Antibody mutations against an HTH cro/C1-type domain-containing protein

The antibody covers two neighboring patches on its target, an HTH cro/C1-type domain-containing protein from Paracoccaceae. One is a short loop with exposed backbone, flanked by charged residues. The other is a largely hydrophobic helix face with a glutamate at one end and an asparagine just beyond the other.

Target sequence: MAKLNKYLEAAKLGQAVFSESIGVTQATVSRLARGKMVPSLELALAIEVVTNGAVPVSSWVTPQPANPSSDIIQEAS

Starting antibody Fv: VH: QVQLQQPGSELVRPGASVKLSCKASGYNLTDYLIHWVKQRPGQGLEWIGNIMSDSGKTNYNEKFKRKATLTVDTSSNTAYMELSSLTSEDSAVYFCTVLAGIYWGQGTSVTVSS VL: DVVMTQTPLSLPVSLGDQASISCRSSQSLVDSNGYTQLHWYLQKPGQSPKLLIYKASNLFSGVPDRFSGSGSGTDFTLKISRVEAEDLGVYFCSQMLQTPPTFGGGTKLEIK

The predicted pose of the binder on its target:
Amino acid sequence: MAKLNKYLEAAKLGQAVFSESIGVTQATVSRLARGKMVPSLELALAIEVVTNGAVPVSSWVTPQPANPSSDIIQEAS
Amino acid sequence: QVQLQQPGSELVRPGASVKLSCKASGYNLTDYLIHWVKQRPGQGLEWIGNIMSDSGKTNYNEKFKRKATLTVDTSSNTAYMELSSLTSEDSAVYFCTVLAGIYWGQGTSVTVSS
Amino acid sequence: DVVMTQTPLSLPVSLGDQASISCRSSQSLVDSNGYTQLHWYLQKPGQSPKLLIYKASNLFSGVPDRFSGSGSGTDFTLKISRVEAEDLGVYFCSQMLQTPPTFGGGTKLEIK
């Protein structure tokens, strides 16, 4: 889920500024904001701290379940 | 689990250099900004500097800019701090820390002894 | 640099007492979003610092609720409502709003 991206947009924060505040690379923030990465528990806690709860640990529950329908569709076709 | 592994102690001679390691386990160091912090007995904590693991870009506290050199070896998942021209003032515990000071290594006690 | 001043330097207590530790900063720690960038750590002997409270008043994960933080601007307080043996050690406040990050000199919480 790209809840972090929505937070950054609403707060008008650049990824570079945010990356400094949580202590990760800007490339890591980009992957998190685009949903290309699920953070470790430790990183998720750091994000919750830095965002003052706006992006809680629970927000990293996968928004797309691993969907066997997608795999089944690929096999049937 | 994120762990930062540091050797417990180093005994070194005045005027020499020492290279302290901080090995990450449970995550890829290239995602993190690594900070180093000095603690002398009975004194507070002092920020030495940080290093951006993917680019190797460093920022130093002016007080340590001529004392410390920070590097990262991504192939071994290890950050390093080299301290040069050691004096008794450099005897301290040195920590690495990530995620804005939320997670810390256990520290290396450096003793500079003549 | 932002100077962080802690008092007292040593705080002897009996178990079960309330404890109160003060931290003052030489500049406001309120960021552009209105959050106070003041953090509290506990360091037990032979260990690394552990985060207790972030942004002046928020308990970090796993920290007992007998800890609380308060304050704004430049004056901050950490309180422990009933001191337990596991709370003994050195408490540090820190700021990371301005470079370099700076720390208070520490307050040693110890048994009378």

Residues are numbered sequentially along each chain, not by an antibody convention. At the start, heavy-chain CDR-H1 lies along the target loop at Gly23 to Thr25, while CDR-H3 and the light chain cover the target from Glu42 to Asn52. Every structure here, like every gain, loss or tie, is computed rather than measured. Each variant is built on the baseline, the best design so far, and compared with it.

1. If only better binding counts, does histidine in place of heavy-chain Met52 qualify? It does not; predicted binding is about flat. Methionine packs against target Thr25, whereas histidine hydrogen-bonds to target Glu20. With small packing shifts elsewhere, this looks like an even trade, and methionine stays.

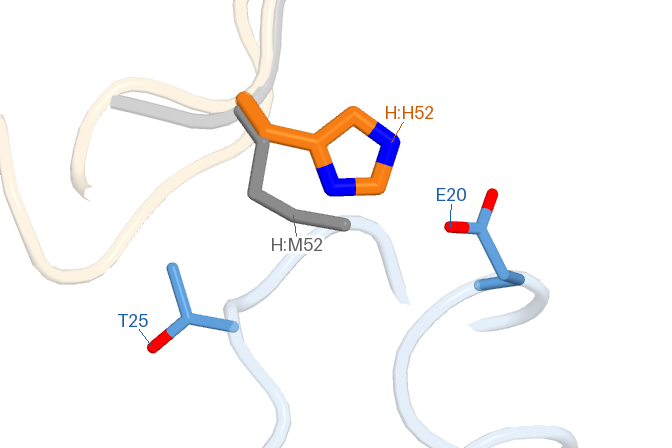
Histidine in place of heavy-chain Met52, with the old side chain gray, the new one orange, and target Glu20 and Thr25 blue. Only one of the repeated predictions is pictured each time, with dashes for its possible hydrogen bonds; the text counts only contacts that most of the models share.

2. Isoleucine in place of heavy-chain Leu99, with tryptophan in place of heavy-chain Ile102: gain, loss or wash? A predicted loss. In the baseline, these CDR-H3 residues together cover target Glu42, Leu43, Ala46 and Val49. The variant cannot be placed reliably on the target. Altered branching or added bulk may spoil the fit against the helix, but the pair does not separate them.

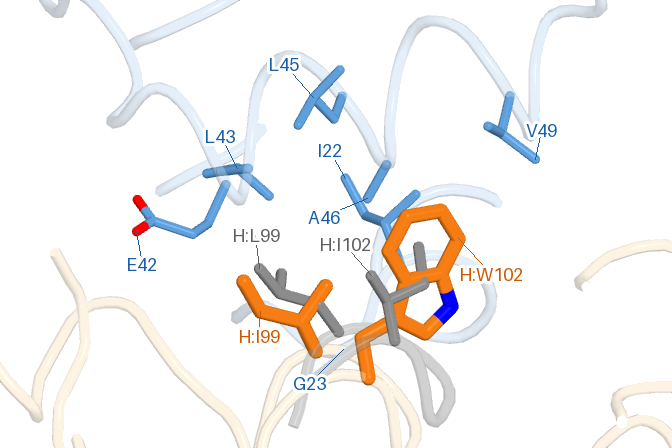
Isoleucine and tryptophan in place of heavy-chain Leu99 and Ile102, with target Glu42, Leu43, Ala46 and Val49.

3. Is binding preserved, improved or reduced with tryptophan in place of light-chain Tyr54? Reduced, by prediction. This framework tyrosine rests on target Val49, and with tryptophan the binding arrangement becomes uncertain. The larger ring may be hard to accommodate there.

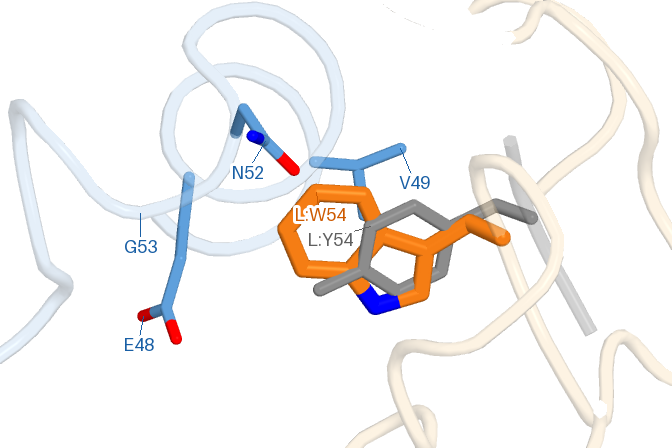
Tryptophan in place of light-chain Tyr54, with target Glu48, Val49 and Asn52.

4. Serine in place of heavy-chain Asp31: keep or toss? Either, as computed binding is about the same; the baseline retains aspartate. Serine preserves the backbone hydrogen bond with target Thr25 but loses a hydrogen bond to target Thr28 and a salt bridge with target Arg31. Those polar links apparently add little, perhaps because water competes for them.

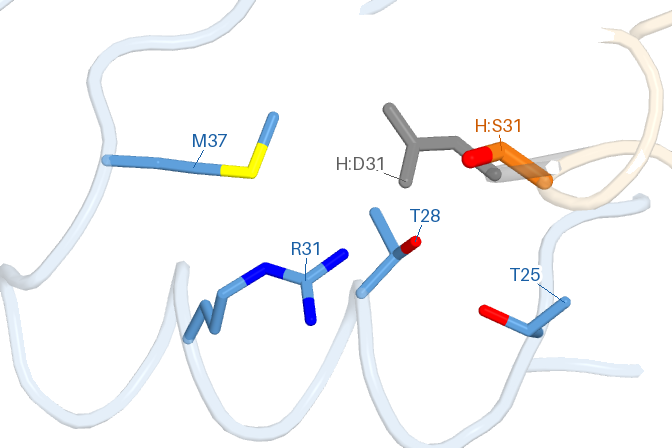
Serine in place of heavy-chain Asp31, with target Thr25, Thr28 and Arg31.

5. Is lysine in place of heavy-chain Tyr103 an improvement over the baseline? No, predicted binding is on par, and tyrosine stays. Ring packing against target Glu42 gives way to a salt bridge with the same residue. The charge pair seems only to repay the lost packing.

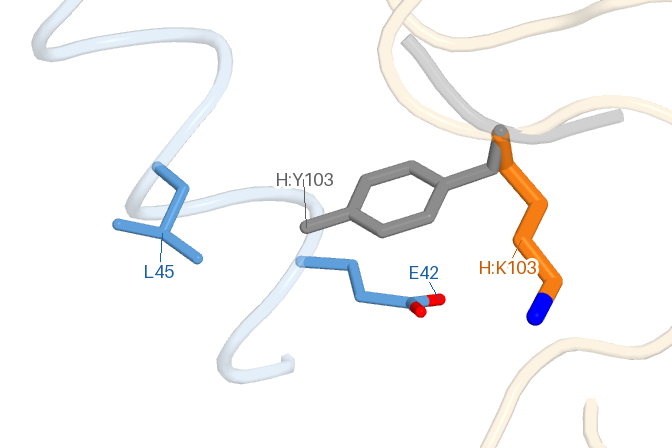
Lysine in place of heavy-chain Tyr103, with target Glu42 and Leu45.

6. Would arginine in place of heavy-chain Tyr32, with glutamate in place of light-chain Tyr54, tighten or loosen the grip? Loosen it greatly, in the model. The tyrosines lie against target Val24 and Val49, respectively, and no dependable complex emerges without them. Charged groups are plausibly poor partners for these valines, though either mutation could be responsible.

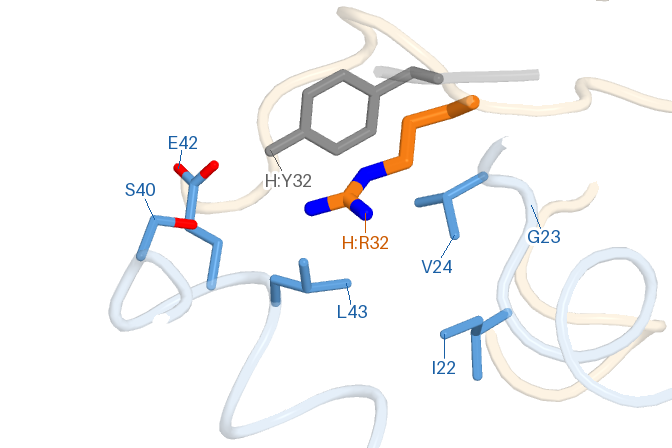
Arginine in place of heavy-chain Tyr32, with target Val24, Glu42 and Leu43.

7. Does serine in place of heavy-chain Tyr32, with arginine in place of heavy-chain Ile102, qualify as an advance? It does not; predicted binding falls sharply. The pair removes a ring from target Val24 and puts a charge where isoleucine meets target Ala46 and Val49. The new contacts are uncertain, but lost hydrophobic packing is a reasonable explanation.

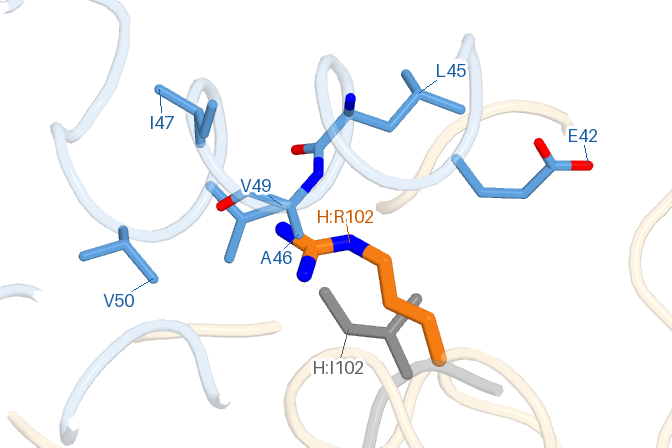
Arginine in place of heavy-chain Ile102, laid onto the earlier design's pose, with target Leu45, Ala46 and Val49.

8. Phenylalanine in place of heavy-chain Leu33, with arginine in place of light-chain Met96: gain, loss or wash? A predicted gain, and both enter the baseline. Phenylalanine keeps leucine's packing and backbone hydrogen bond at target Gly23 and also reaches target Glu20 and Val24. Light-chain position 96 has no consistent target contact before or after, and light-chain Lys55 loses its packing on target Val50. The ring's wider coverage may explain the gain, but its effect is not isolated.

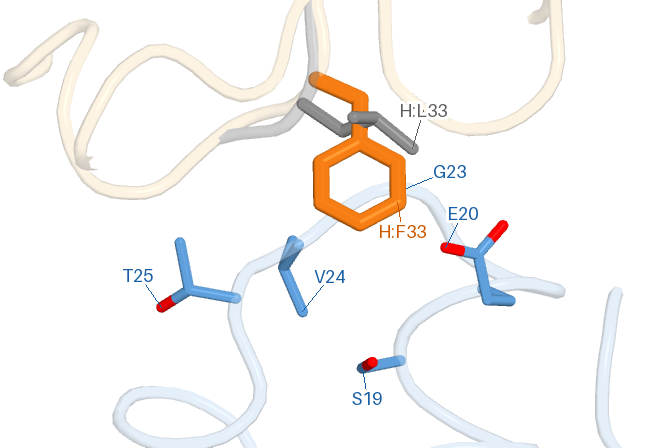
Phenylalanine in place of heavy-chain Leu33, with target Glu20, Gly23 and Val24.

9. Is binding preserved, improved or reduced with tyrosine in place of heavy-chain Leu99 and serine in place of heavy-chain Tyr103? Greatly reduced, by prediction. Both original residues touch target Glu42, and the leucine also meets target Leu43 and Ala46. The variant has no trustworthy placement, so crowding by tyrosine and lost packing with serine remain only possibilities.

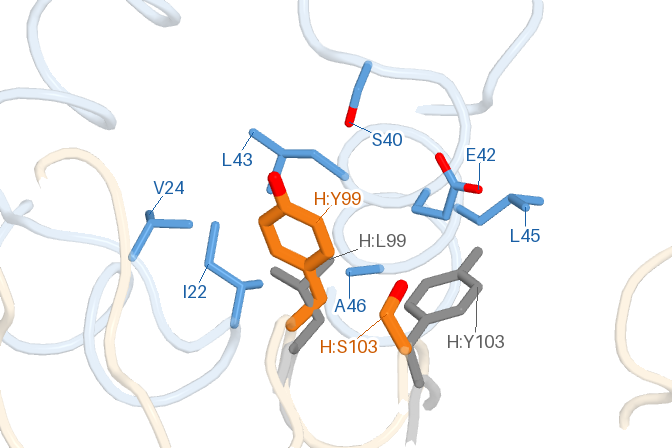
Tyrosine and serine in place of heavy-chain Leu99 and Tyr103, with target Glu42, Leu43 and Ala46.

10. Alanine in place of heavy-chain Phe33, with asparagine in place of heavy-chain Asp54: keep or toss? Toss; modelled binding worsens. Alanine holds on to target Gly23 but gives up the ring's contacts with target Glu20 and Val24. Asparagine sits against target Thr25 just as aspartate does, so the missing ring is the likelier, though unproven, cause.

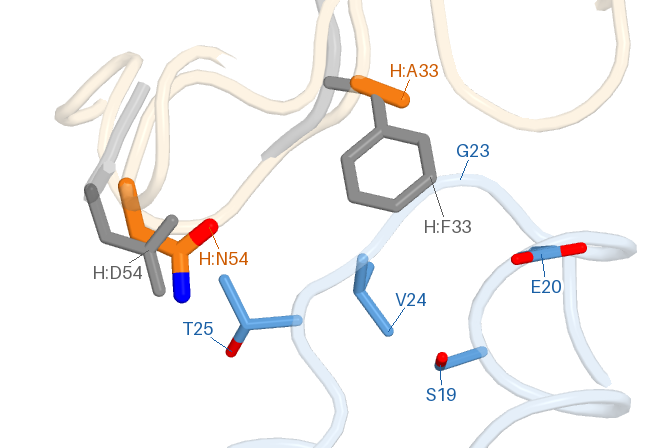
Alanine and asparagine in place of heavy-chain Phe33 and Asp54, with target Glu20, Gly23, Val24 and Thr25.

11. Is phenylalanine in place of heavy-chain Tyr32, with tyrosine in place of light-chain Phe60, an improvement over the baseline? No, it is a predicted step backward. The heavy-chain ring still meets target Val24, while the light-chain ring keeps target Val49 but loses target Leu45. The added hydroxyl may suit that hydrophobic patch poorly, although the hydroxyl removed from the heavy chain could also matter.

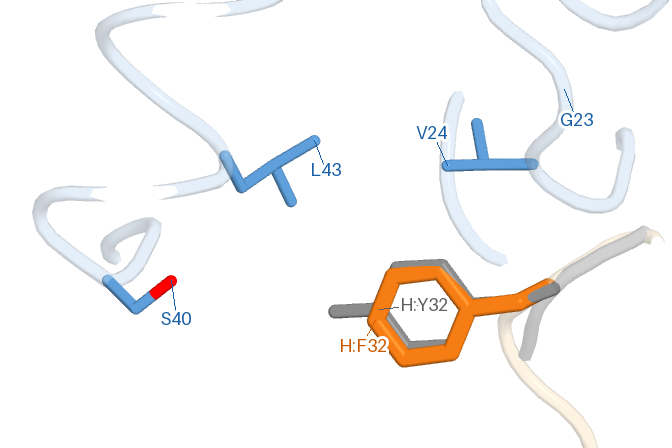
Phenylalanine in place of heavy-chain Tyr32, with target Val24, Ser40 and Leu43.

12. Would isoleucine in place of heavy-chain Leu99, on its own, tighten or loosen the grip? It is expected to loosen it greatly. Leucine nestles against target Glu42, Leu43 and Ala46, whereas its isomer yields no convincing complex. The two match in size and are both hydrophobic, which points to shape: isoleucine branches closer to the backbone.

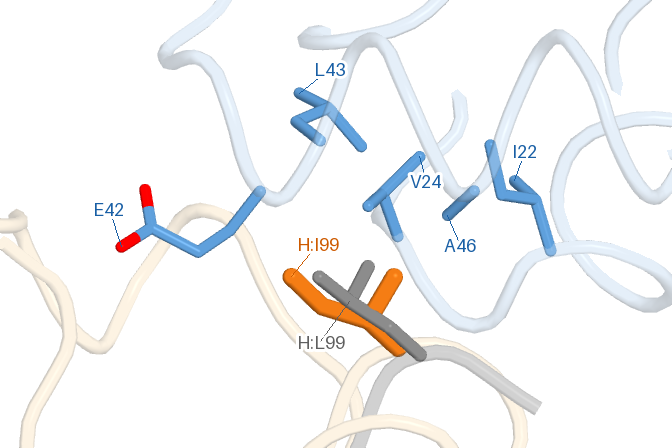
Isoleucine in place of heavy-chain Leu99, with target Glu42, Leu43 and Ala46.

13. Does asparagine in place of heavy-chain Phe33 earn a place in the baseline? It does not; computed binding drops steeply. Phenylalanine spreads over target Glu20, Gly23 and Val24, and with asparagine the antibody's position is unresolved. A short polar side chain probably cannot replace that coverage.

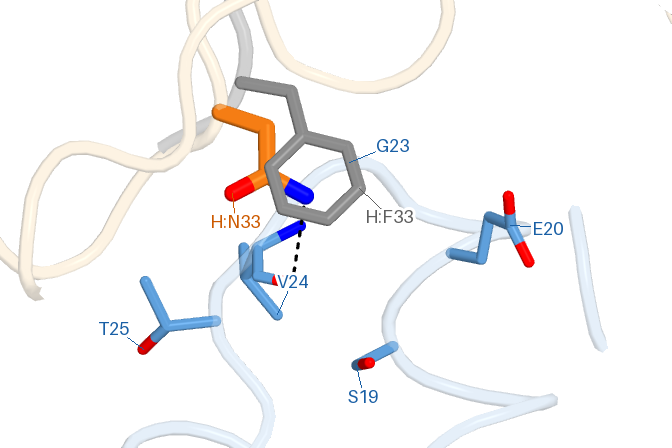
Asparagine in place of heavy-chain Phe33, with target Glu20, Gly23 and Val24.

14. Phenylalanine in place of heavy-chain Gly101: gain, loss or wash? A large predicted gain, and it is carried forward. Neither residue touches the target consistently, so direct contacts do not explain it. Elsewhere, heavy-chain Tyr103 and light-chain Arg96 gain hydrogen bonds to the target backbone at Glu42 and Ser21, respectively, while heavy-chain Val2 loses its bond to target Glu42. Replacing flexible glycine may steady CDR-H3 or reposition its neighbors.

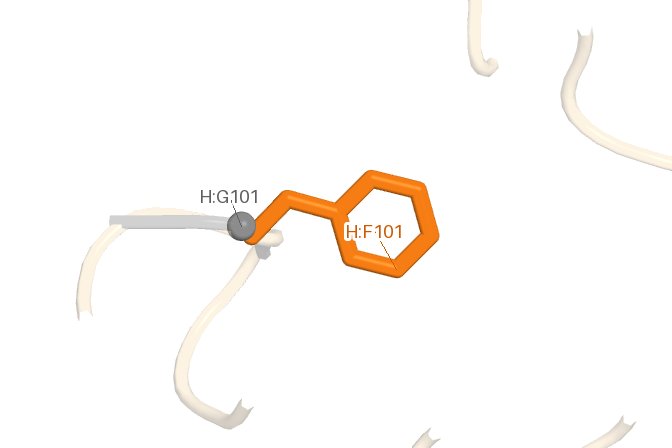
Phenylalanine in place of heavy-chain Gly101, with no target residue near enough to be drawn.

15. Is binding preserved, improved or reduced with isoleucine in place of heavy-chain Phe33? Reduced, in the model. In this baseline the ring spans target Ser19, Glu20, Gly23, Val24 and Thr25. Isoleucine keeps the backbone bond but covers only Gly23 and Val24, and the hydrogen bond at target Glu42 reverts from heavy-chain Tyr103 to Val2. Hydrophobicity without reach appears insufficient.

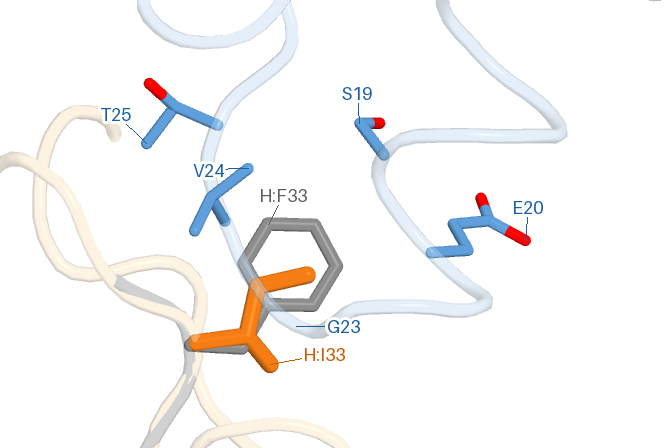
Isoleucine in place of heavy-chain Phe33, with target Ser19, Glu20, Gly23, Val24 and Thr25.

16. Alanine in place of heavy-chain Thr30, with aspartate in place of light-chain Tyr35: keep or toss? Keep both; predicted binding improves. Aspartate retains tyrosine's packing against target Asn52 and adds a hydrogen bond to it, while alanine, like threonine, only grazes target Thr25. Light-chain Ser61 also meets target Leu45, and heavy-chain Asp31 loses its bond to target Thr28. A carboxylate is a good partner for asparagine, which may account for the gain, though neither mutation is tested alone.

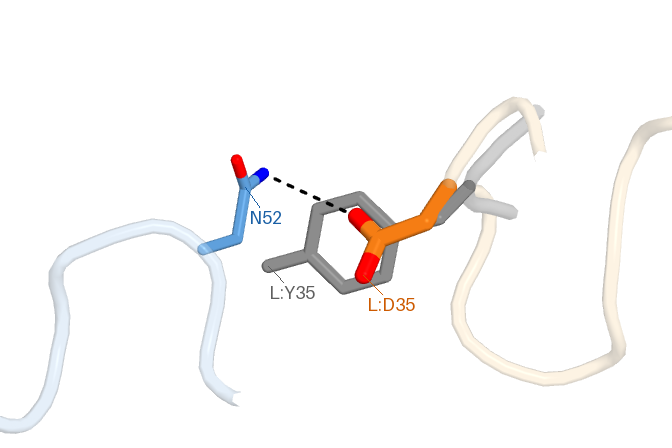
Aspartate in place of light-chain Tyr35, with target Asn52.

17. Is arginine in place of heavy-chain Phe33, with leucine in place of light-chain Asn33, an improvement over the baseline? Yes, a predicted improvement, and both are adopted. Arginine trades much of the ring's packing for a salt bridge with target Glu20 while keeping the contacts at target Gly23. Leucine brushes target Tyr7, Ala11 and Leu13, where asparagine makes no lasting contact, and heavy-chain Met52 gains packing on target Thr25. Charge pairing, the faint hydrophobic contact or both may help.

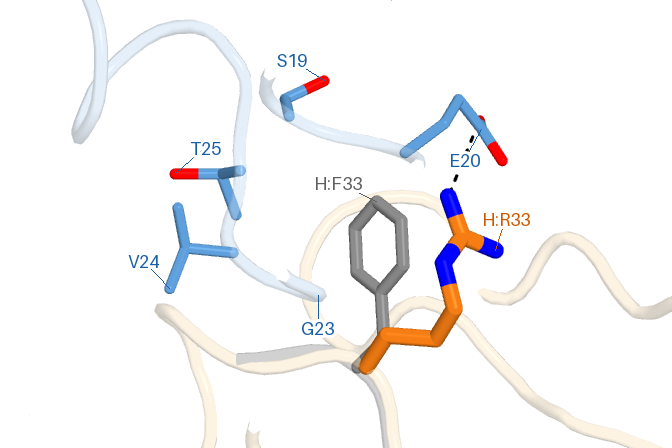
Arginine in place of heavy-chain Phe33, with target Glu20, Gly23 and Val24.

18. Would tyrosine in place of heavy-chain Ala100, with proline in place of light-chain Tyr54, tighten or loosen the grip? Loosen it, by prediction. Alanine's backbone hydrogen-bonds to that of target Ile22, whereas tyrosine merely skims target Glu20 to Ile22. Proline still meets target Val49. Despite some new contacts elsewhere, heavy-chain Ile102 leaves target Val49 and heavy-chain Tyr103 loses its bond to target Glu42, suggesting that one or both mutations displace CDR-H3.

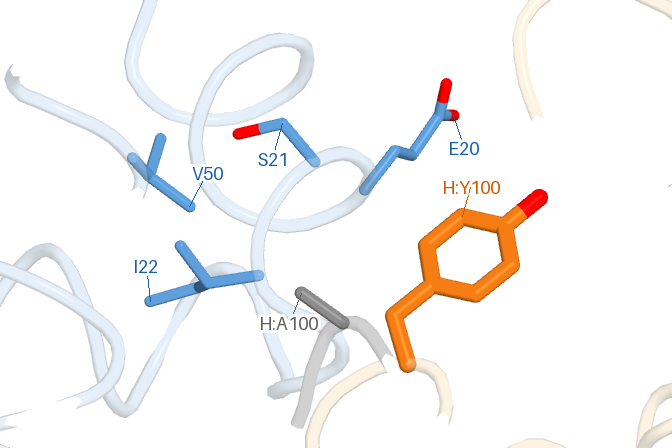
Tyrosine in place of heavy-chain Ala100, with target Glu20, Ser21 and Ile22.

The best design is variant 17, which has a confidently modelled interface and is predicted to bind far better than the start. It carries heavy-chain Ala30, Arg33 and Phe101, and light-chain Leu33, Asp35 and Arg96.

Final sequence: VH: QVQLQQPGSELVRPGASVKLSCKASGYNLADYRIHWVKQRPGQGLEWIGNIMSDSGKTNYNEKFKRKATLTVDTSSNTAYMELSSLTSEDSAVYFCTVLAFIYWGQGTSVTVSS VL: DVVMTQTPLSLPVSLGDQASISCRSSQSLVDSLGDTQLHWYLQKPGQSPKLLIYKASNLFSGVPDRFSGSGSGTDFTLKISRVEAEDLGVYFCSQRLQTPPTFGGGTKLEIK

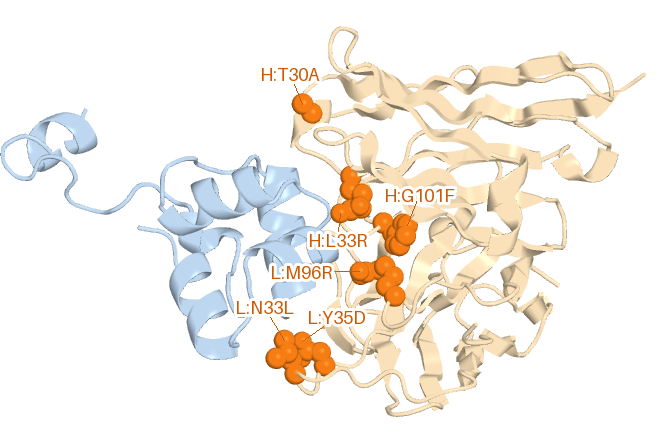
The whole final complex, with the target pale blue, the antibody pale orange and side chains that differ from the start as orange spheres.

Along the target loop, the predictions favor backbone hydrogen bonds from heavy-chain positions 31, 33 and 100, with heavy-chain Tyr32 against target Val24. Heavy-chain position 33 does best with a side chain that reaches target Glu20, either phenylalanine or, in the best design, arginine. Heavy-chain positions 31, 52 and 103 each tolerate the one substitution tested there alone.

On the target helix, they favor leucine at heavy-chain position 99, supported by heavy-chain Ile102 and light-chain Tyr54 and Phe60. Light-chain Asp35 appears a suitable polar partner for target Asn52. Phenylalanine at heavy-chain position 101 gives the clearest single gain, apparently indirectly.

The predictions argue against isoleucine at heavy-chain position 99, asparagine or isoleucine at heavy-chain position 33, and tryptophan at light-chain position 54. Less certainly, since the evidence comes from paired mutations, they also discourage bulk at heavy-chain position 100 and charges in place of the residues covering target Val24, Ala46 and Val49.